Designing a nanobody against a DarA C-terminal domain-containing protein

A surface that mixes prolines and aliphatic side chains with basic residues poses a chemical problem: a binder must cover the nonpolar groups without stranding nearby charges or backbone amides away from water. Such a site on the Defence against restriction A (DarA) C-terminal domain-containing protein was the target for a 117-residue nanobody. All structures and binding outcomes described here were computed, and none was measured.

Target sequence: MRYRYWFALRPPMPGAVPKRNLENVTSFGKRTYRYEVNREVWGYADYSEPLTDKEVAEYELVKGGEVHD

Starting nanobody: EVQLVESGGGLVQPGGSLTLSCAASGFTFSLYEMAWYRQAPGKKRELVAYIDEGGDTLYMKSVKGRFTISRDNAKNSVYLQMNSLRAEDTAVYYCAAWNAPTGTDYWGQGTLVTVSS

The predicted pose of the binder on its target:
Amino acid sequence: MRYRYWFALRPPMPGAVPKRNLENVTSFGKRTYRYEVNREVWGYADYSEPLTDKEVAEYELVKGGEVHD
Amino acid sequence: EVQLVESGGGLVQPGGSLTLSCAASGFTFSLYEMAWYRQAPGKKRELVAYIDEGGDTLYMKSVKGRFTISRDNAKNSVYLQMNSLRAEDTAVYYCAAWNAPTGTDYWGQGTLVTVSS
Repeated sequence: MRYRYWFALRPPMPGAVPKRNLENVTSFGKRTYRYEVNREVWGYADYSEPLTDKEVAEYELVKGGEVHD
Repeated sequence: EVQLVESGGGLVQPGGSLTLSCAASGFTFSLYEMAWYRQAPGKKRELVAYIDEGGDTLYMKSVKGRFTISRDNAKNSVYLQMNSLRAEDTAVYYCAAWNAPTGTDYWGQGTLVTVSS
């Protein structure tokens, strides 16, 4: 089980996200429309546990859904 | 003009080693966080390893214990030492730089690493 958060405002860099429980950072290389979040995004980060709402707001992430392997 | 130029890619046998280098110019290197990403055929570009301005590192699980990221601020360079290479490490490897205060990012052109017998 992974918890996905999307990069809407800025490109994905590991220094621009909480590092605790970080499992993956994926970059699309450019802004790409994703219907999962109905907006253009740069990529996403996956965590083994959910981020807090405060972390999501501070790092300007867009909360996504749960991701199953 | 800002440039990140990767080098050191090539063909290597499984279990082998390679060192990637990334030479940076056009910005104050010591103020930037650095990372290596890779993109395997048919896959998205994904983080491999990260090093902050102070030298603290982060590795993705798939490479931890096998890869080492390092930086040399005097040479404006970041390195990725890759040991115990596996076929799944085959990818184009990209150097990336990030300045947290400005939100500025830069990317290199990529260097191809092929792990095959």

Residues are numbered sequentially along each chain, without an antibody numbering scheme. In the starting model, nanobody framework residues Arg45 and Leu47 formed backbone hydrogen bonds with target strand residues Ser27 and Val25, while framework Tyr37 hydrogen-bonded to the backbone of target Pro12. CDR2 and CDR3 covered the target's short Pro14–Ala16 helix and its flanking loops. All mutations were in the nanobody, and each mutant was compared with the template, the best design up to that point.

The A100R mutation replaced a CDR3 alanine that had no persistent target contact. Predicted binding was essentially unchanged, and the template was kept. Arg100 hydrogen-bonded to the backbone of target Gly15, a gain perhaps offset by the cost of immobilizing a long side chain.

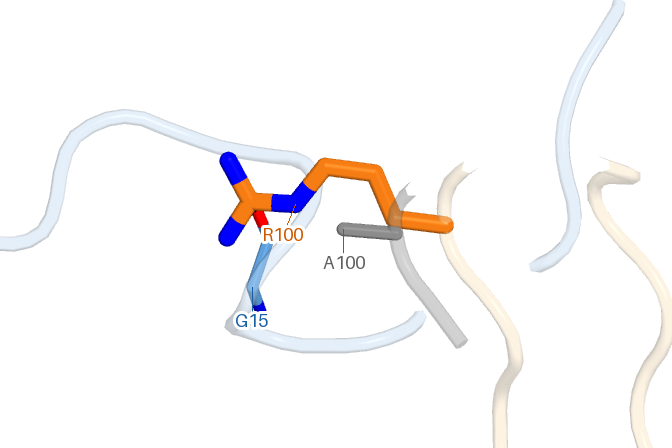
A100R, with the old side chain in gray, the new one in orange and target Gly15 in blue. Only one of the repeated predictions is pictured each time, with dashes for its possible hydrogen bonds; only those that persist from model to model count as bonds in the text.

L58K and W98L together altered the CDR2 leucine resting against target Lys19 and the CDR3 tryptophan covering target Met13 and Ala16. The calculation strongly disfavored the pair, and no reliable pose emerged. Repulsion between lysines or loss of the broad indole surface could have been responsible.

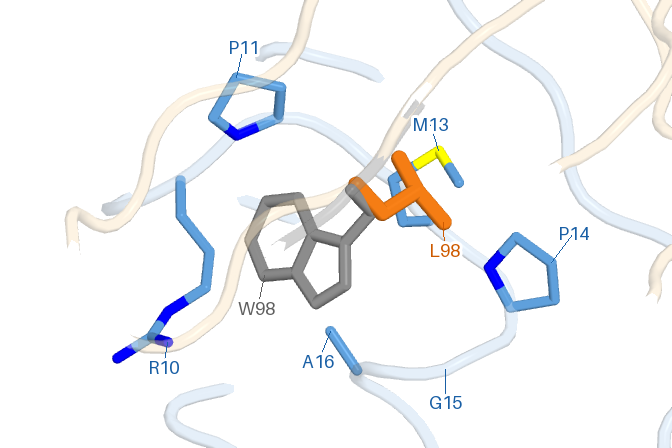
W98L laid onto the template's pose, with target Arg10, Pro11 and Met13 to Ala16.

In CDR2, Y50V removed a ring that lay against target Pro14, Gly15 and Lys19. Predicted binding was far weaker. The mutant could not be placed with confidence, possibly because a short, branched valine could not span that surface.

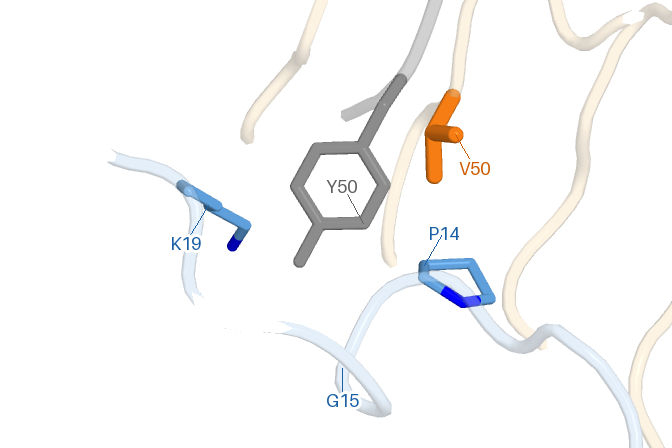
Y50V beside target Pro14, Gly15 and Lys19.

L58N exchanged the leucine beside target Lys19 for an amide of similar size. It was computed to be highly unfavorable and left the pose uncertain. Leucine plausibly offered the lysine's methylene chain a nonpolar surface that asparagine lacked.

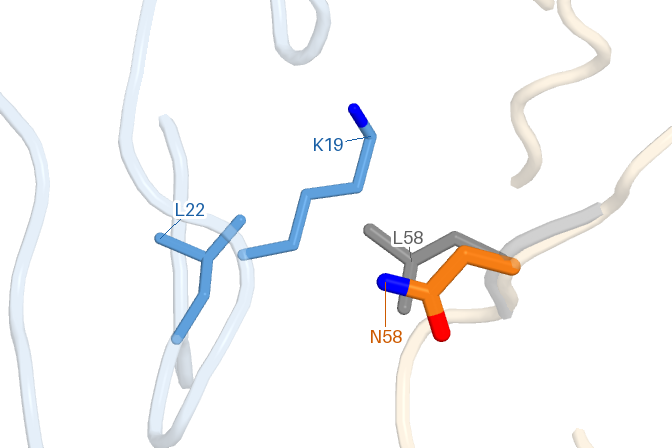
L58N laid onto the template's pose, with target Lys19 and Leu22.

Y50S shortened the tyrosine over target Pro14, Gly15 and Lys19, while the accompanying A97L enlarged a CDR3 alanine that only grazed target Met13. This mutant was predicted to bind more weakly. It had no dependable pose, and the effects of the two mutations could not be separated.

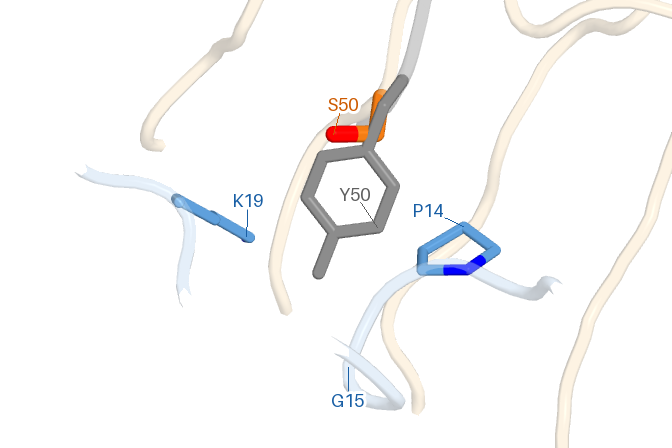
Y50S near target Pro14, Gly15 and Lys19.

Y50K with W98F changed both aromatics at the target helix, the tyrosine on its Pro14 side and the tryptophan over its Met13 and Ala16. The pair was expected to reduce affinity greatly, and the binding geometry was unresolved. Positive charge near target Lys19 and reduced aromatic coverage were both possible causes.

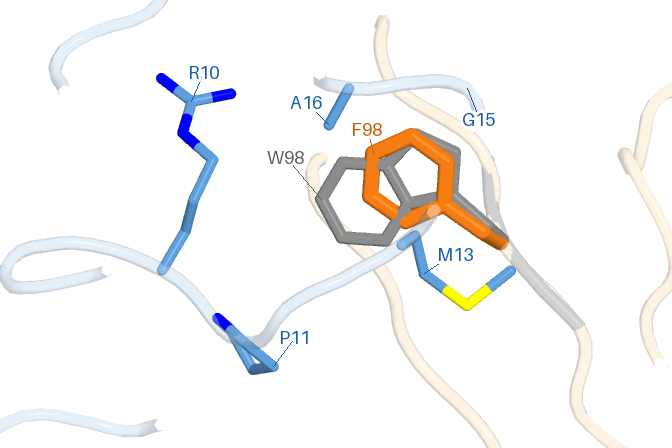
W98F laid onto the template's pose, with target Arg10, Pro11, Met13, Gly15 and Ala16.

Y50T put threonine in place of the tyrosine contacting target Pro14, Gly15 and Lys19. The calculation disfavored it and gave no trustworthy pose. A hydroxyl on a β-branched side chain apparently did not make up for the ring.

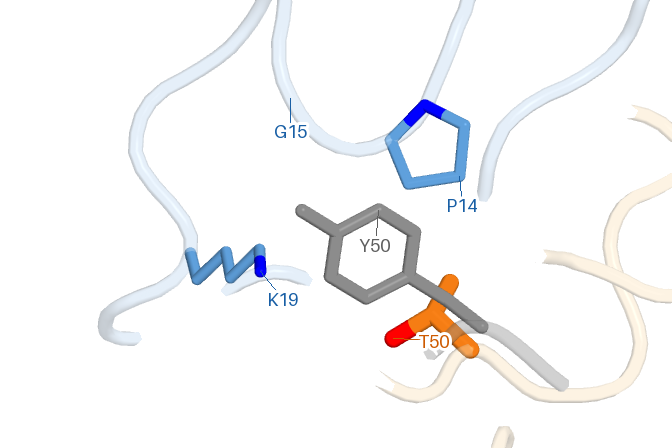
Y50T with target Pro14, Gly15 and Lys19.

L31I, at a CDR1 position without steady contacts, was combined with L58A, which truncated the leucine next to target Lys19. Predicted binding was much weaker, with no well-defined complex. Lost contact at position 58 seemed the likelier cause given L58N, although L31I was not tested alone.

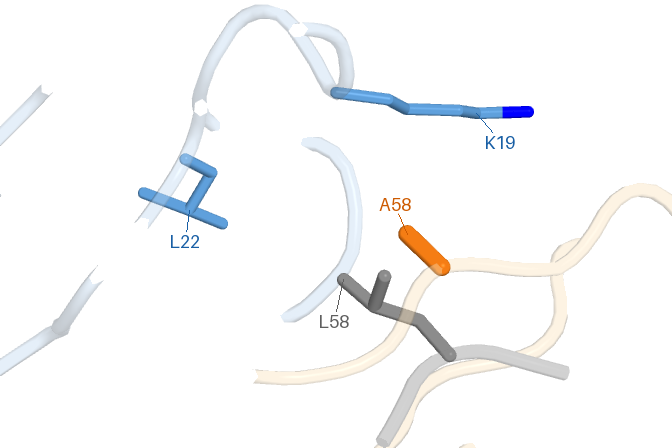
L58A beside target Lys19 and Leu22.

E33D shortened a CDR1 glutamate that lightly brushed target Gly15. The mutation was computed to be unfavorable, so the starting design remained the template. The pose became uncertain, which so faint an original contact did not readily explain.

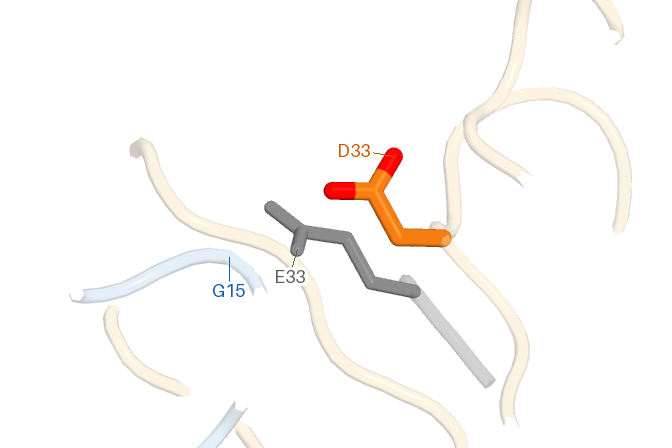
E33D near target Gly15.

Y50S, again removing the ring from target Pro14, Gly15 and Lys19, was paired with G103L at a CDR3 glycine with no lasting contact. This mutant was predicted to bind far more tightly and became the template. Ser50 still touched target Pro14, Leu103 met target Arg10, and nanobody Glu33 gained a salt bridge to target Lys19. Serine may have made room for that ion pair while leucine extended the interface. Neither mutation was tested alone, and the earlier result with A97L suggested that the outcome of Y50S depended on its partner.

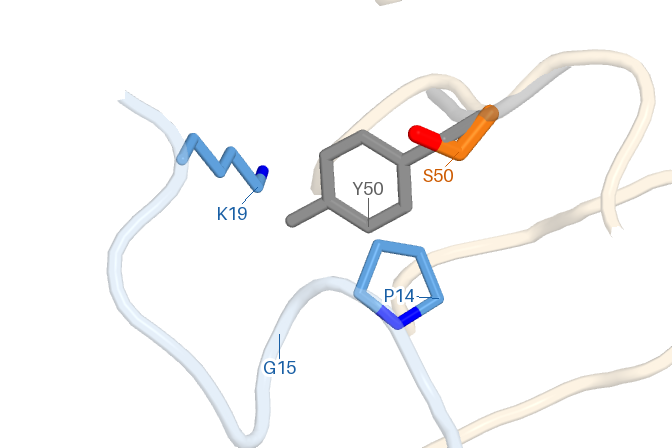
Y50S alongside target Pro14, Gly15 and Lys19.

S50V and L103F enlarged the serine at target Pro14 and the leucine at target Arg10. The combination was strongly disfavored by the calculation. No credible pose was obtained, and poor steric fit at either position remained a possible explanation.

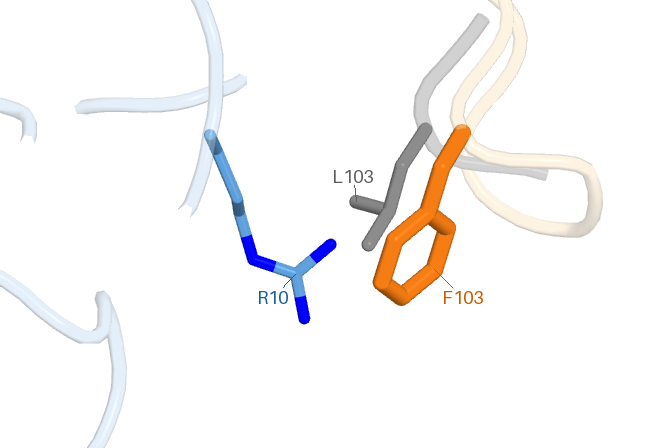
L103F beside target Arg10.

P101S replaced a CDR3 proline that made no consistent contact with the target. It was expected to reduce affinity. Ser101 likewise stayed clear, although nanobody Trp98 gained contact with target Pro11. The contacts did not explain the loss, which may have reflected a more flexible loop.

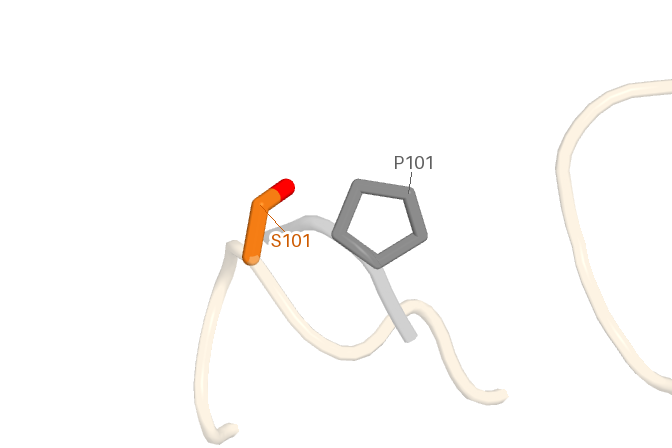
P101S, with no target residue close enough to be drawn.

L58I swapped the leucine against target Lys19 for its isomer. Predicted binding was far weaker, even though Ile58 still touched the lysine and nanobody Asp52 gained a salt bridge to it. These contacts did not account for the outcome, but the result suggested that leucine's shape mattered as well as its hydrophobicity.

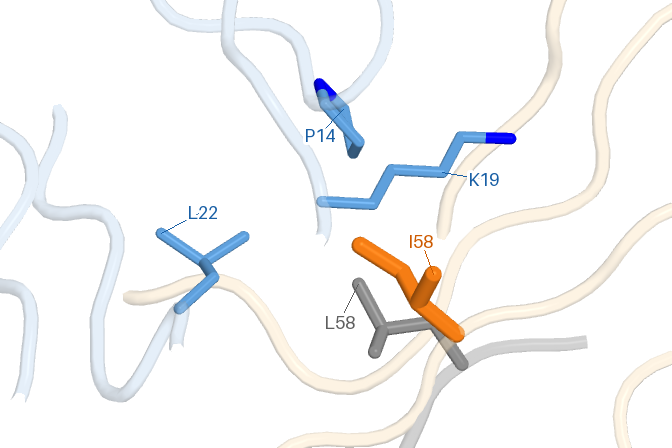
L58I with target Pro14, Lys19 and Leu22.

S50Y restored tyrosine where serine touched target Pro14, and G54D simultaneously added a carboxylate at a CDR2 position without stable contacts. The pair was computed to be unfavorable. Tyr50 regained its original contacts and Asp54 found no steady partner, but nanobody Glu33 lost its salt bridge to target Lys19, and nanobody Trp107 left target Met13. This was consistent with tyrosine and glutamate competing for the lysine, though G54D may have contributed.

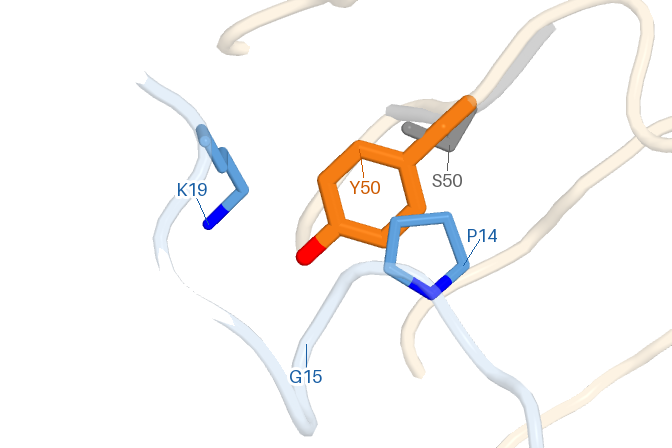
S50Y near target Pro14, Gly15 and Lys19.

E33H replaced a glutamate that now touched target Pro14, hydrogen-bonded to the target's Gly15 backbone and paired with its Lys19. The mutant was predicted to bind much more weakly. His33 merely skimmed Gly15 and nanobody Tyr37 lost contact with target Met13, while nanobody Lys61 formed a salt bridge with target Glu23. That new pair apparently could not compensate for the glutamate's interactions.

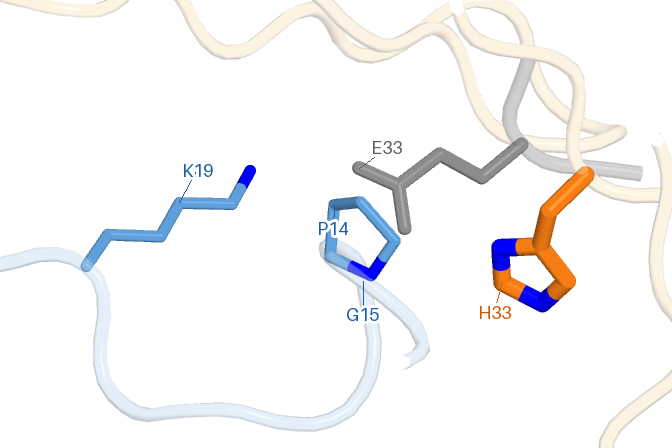
E33H beside target Pro14, Gly15 and Lys19.

A100P introduced proline at the CDR3 alanine that lacked a regular target partner. It was expected to enhance affinity and was carried into the template. Pro100 made no steady contact itself, but nanobody Glu33, Leu58 and Trp98 gained contacts with target Met13, Pro14 and Pro11, respectively. The Glu33 salt bridge was lost, as were contacts from nanobody Lys44 and Trp107 to target Phe28 and Met13. Proline may have stiffened CDR3 in a suitable conformation, and the salt bridge appeared dispensable here.

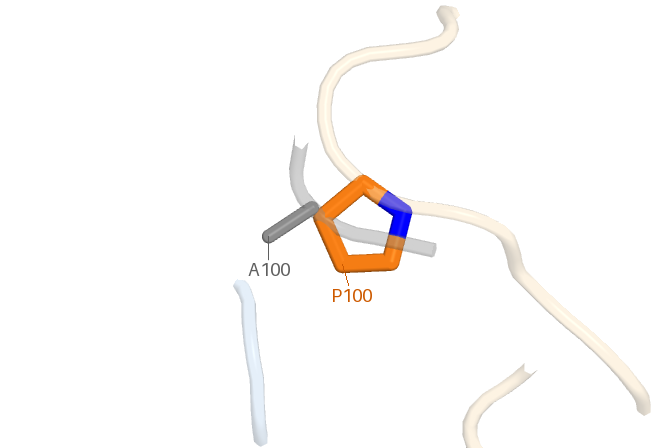
A100P, with no target residue near enough to appear.

L103F alone replaced the leucine, which now rested against target Leu9. The calculation heavily disfavored it, and the template was retained. Phe103 lay against target Arg10 instead, and nanobody Lys44 regained target Phe28. The rigid ring probably fitted this loop less well than leucine, since contact with Arg10 had not in itself been an obstacle earlier.

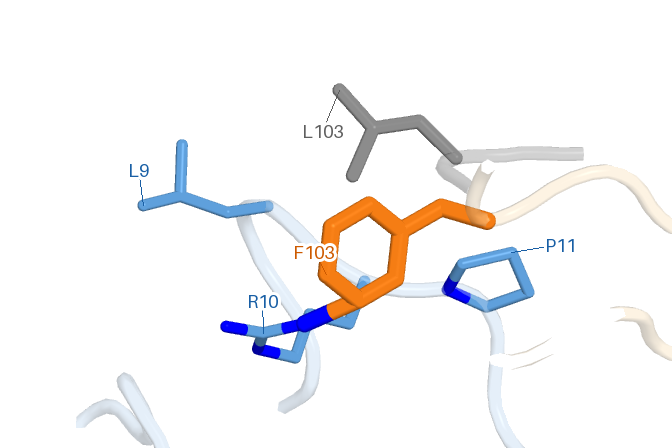
L103F with target Leu9, Arg10 and Pro11.

The best design overall carried Y50S, A100P and G103L. Its interface was modelled with confidence, and its predicted binding was far stronger than that of the starting nanobody.

Final nanobody: EVQLVESGGGLVQPGGSLTLSCAASGFTFSLYEMAWYRQAPGKKRELVASIDEGGDTLYMKSVKGRFTISRDNAKNSVYLQMNSLRAEDTAVYYCAAWNPPTLTDYWGQGTLVTVSS

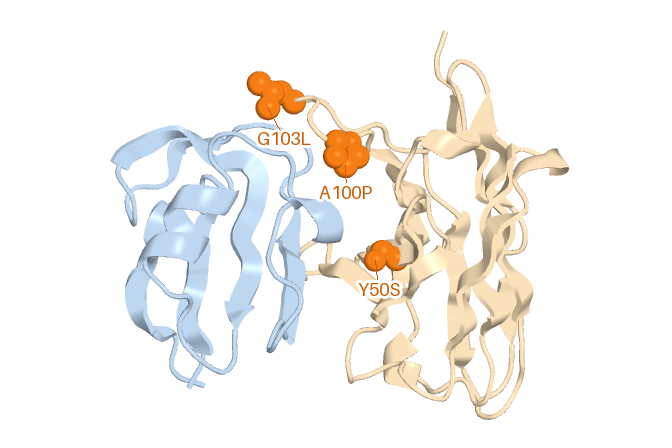
The final complex, with the target in pale blue, the nanobody in pale orange and side chains that differ from the start as orange spheres.

Taken together, the predictions favored a binder that paired its backbone with the target strand through Arg45 and Leu47, and enclosed the target's Pro11–Ala16 segment with Tyr37, Leu47, Ala96 and Trp98. Of these residues only Trp98 was mutated, never alone, so their roles rested mainly on the modelled contacts. Around the target helix and its neighboring Lys19, the preferred nanobody residues were glutamate at 33 and leucine at 58. A small serine at 50 was favored together with an aliphatic leucine at 103, which reached the target's Leu9–Arg10 loop, and prolines at 100 and 101 were preferred, probably for shaping CDR3. The calculations argued against aspartate or histidine at 33, asparagine or isoleucine at 58, β-branched residues at 50 and phenylalanine at 103. An added hydrogen bond or salt bridge was no guarantee of stronger predicted binding, which seemed to depend more on side-chain shape and loop geometry.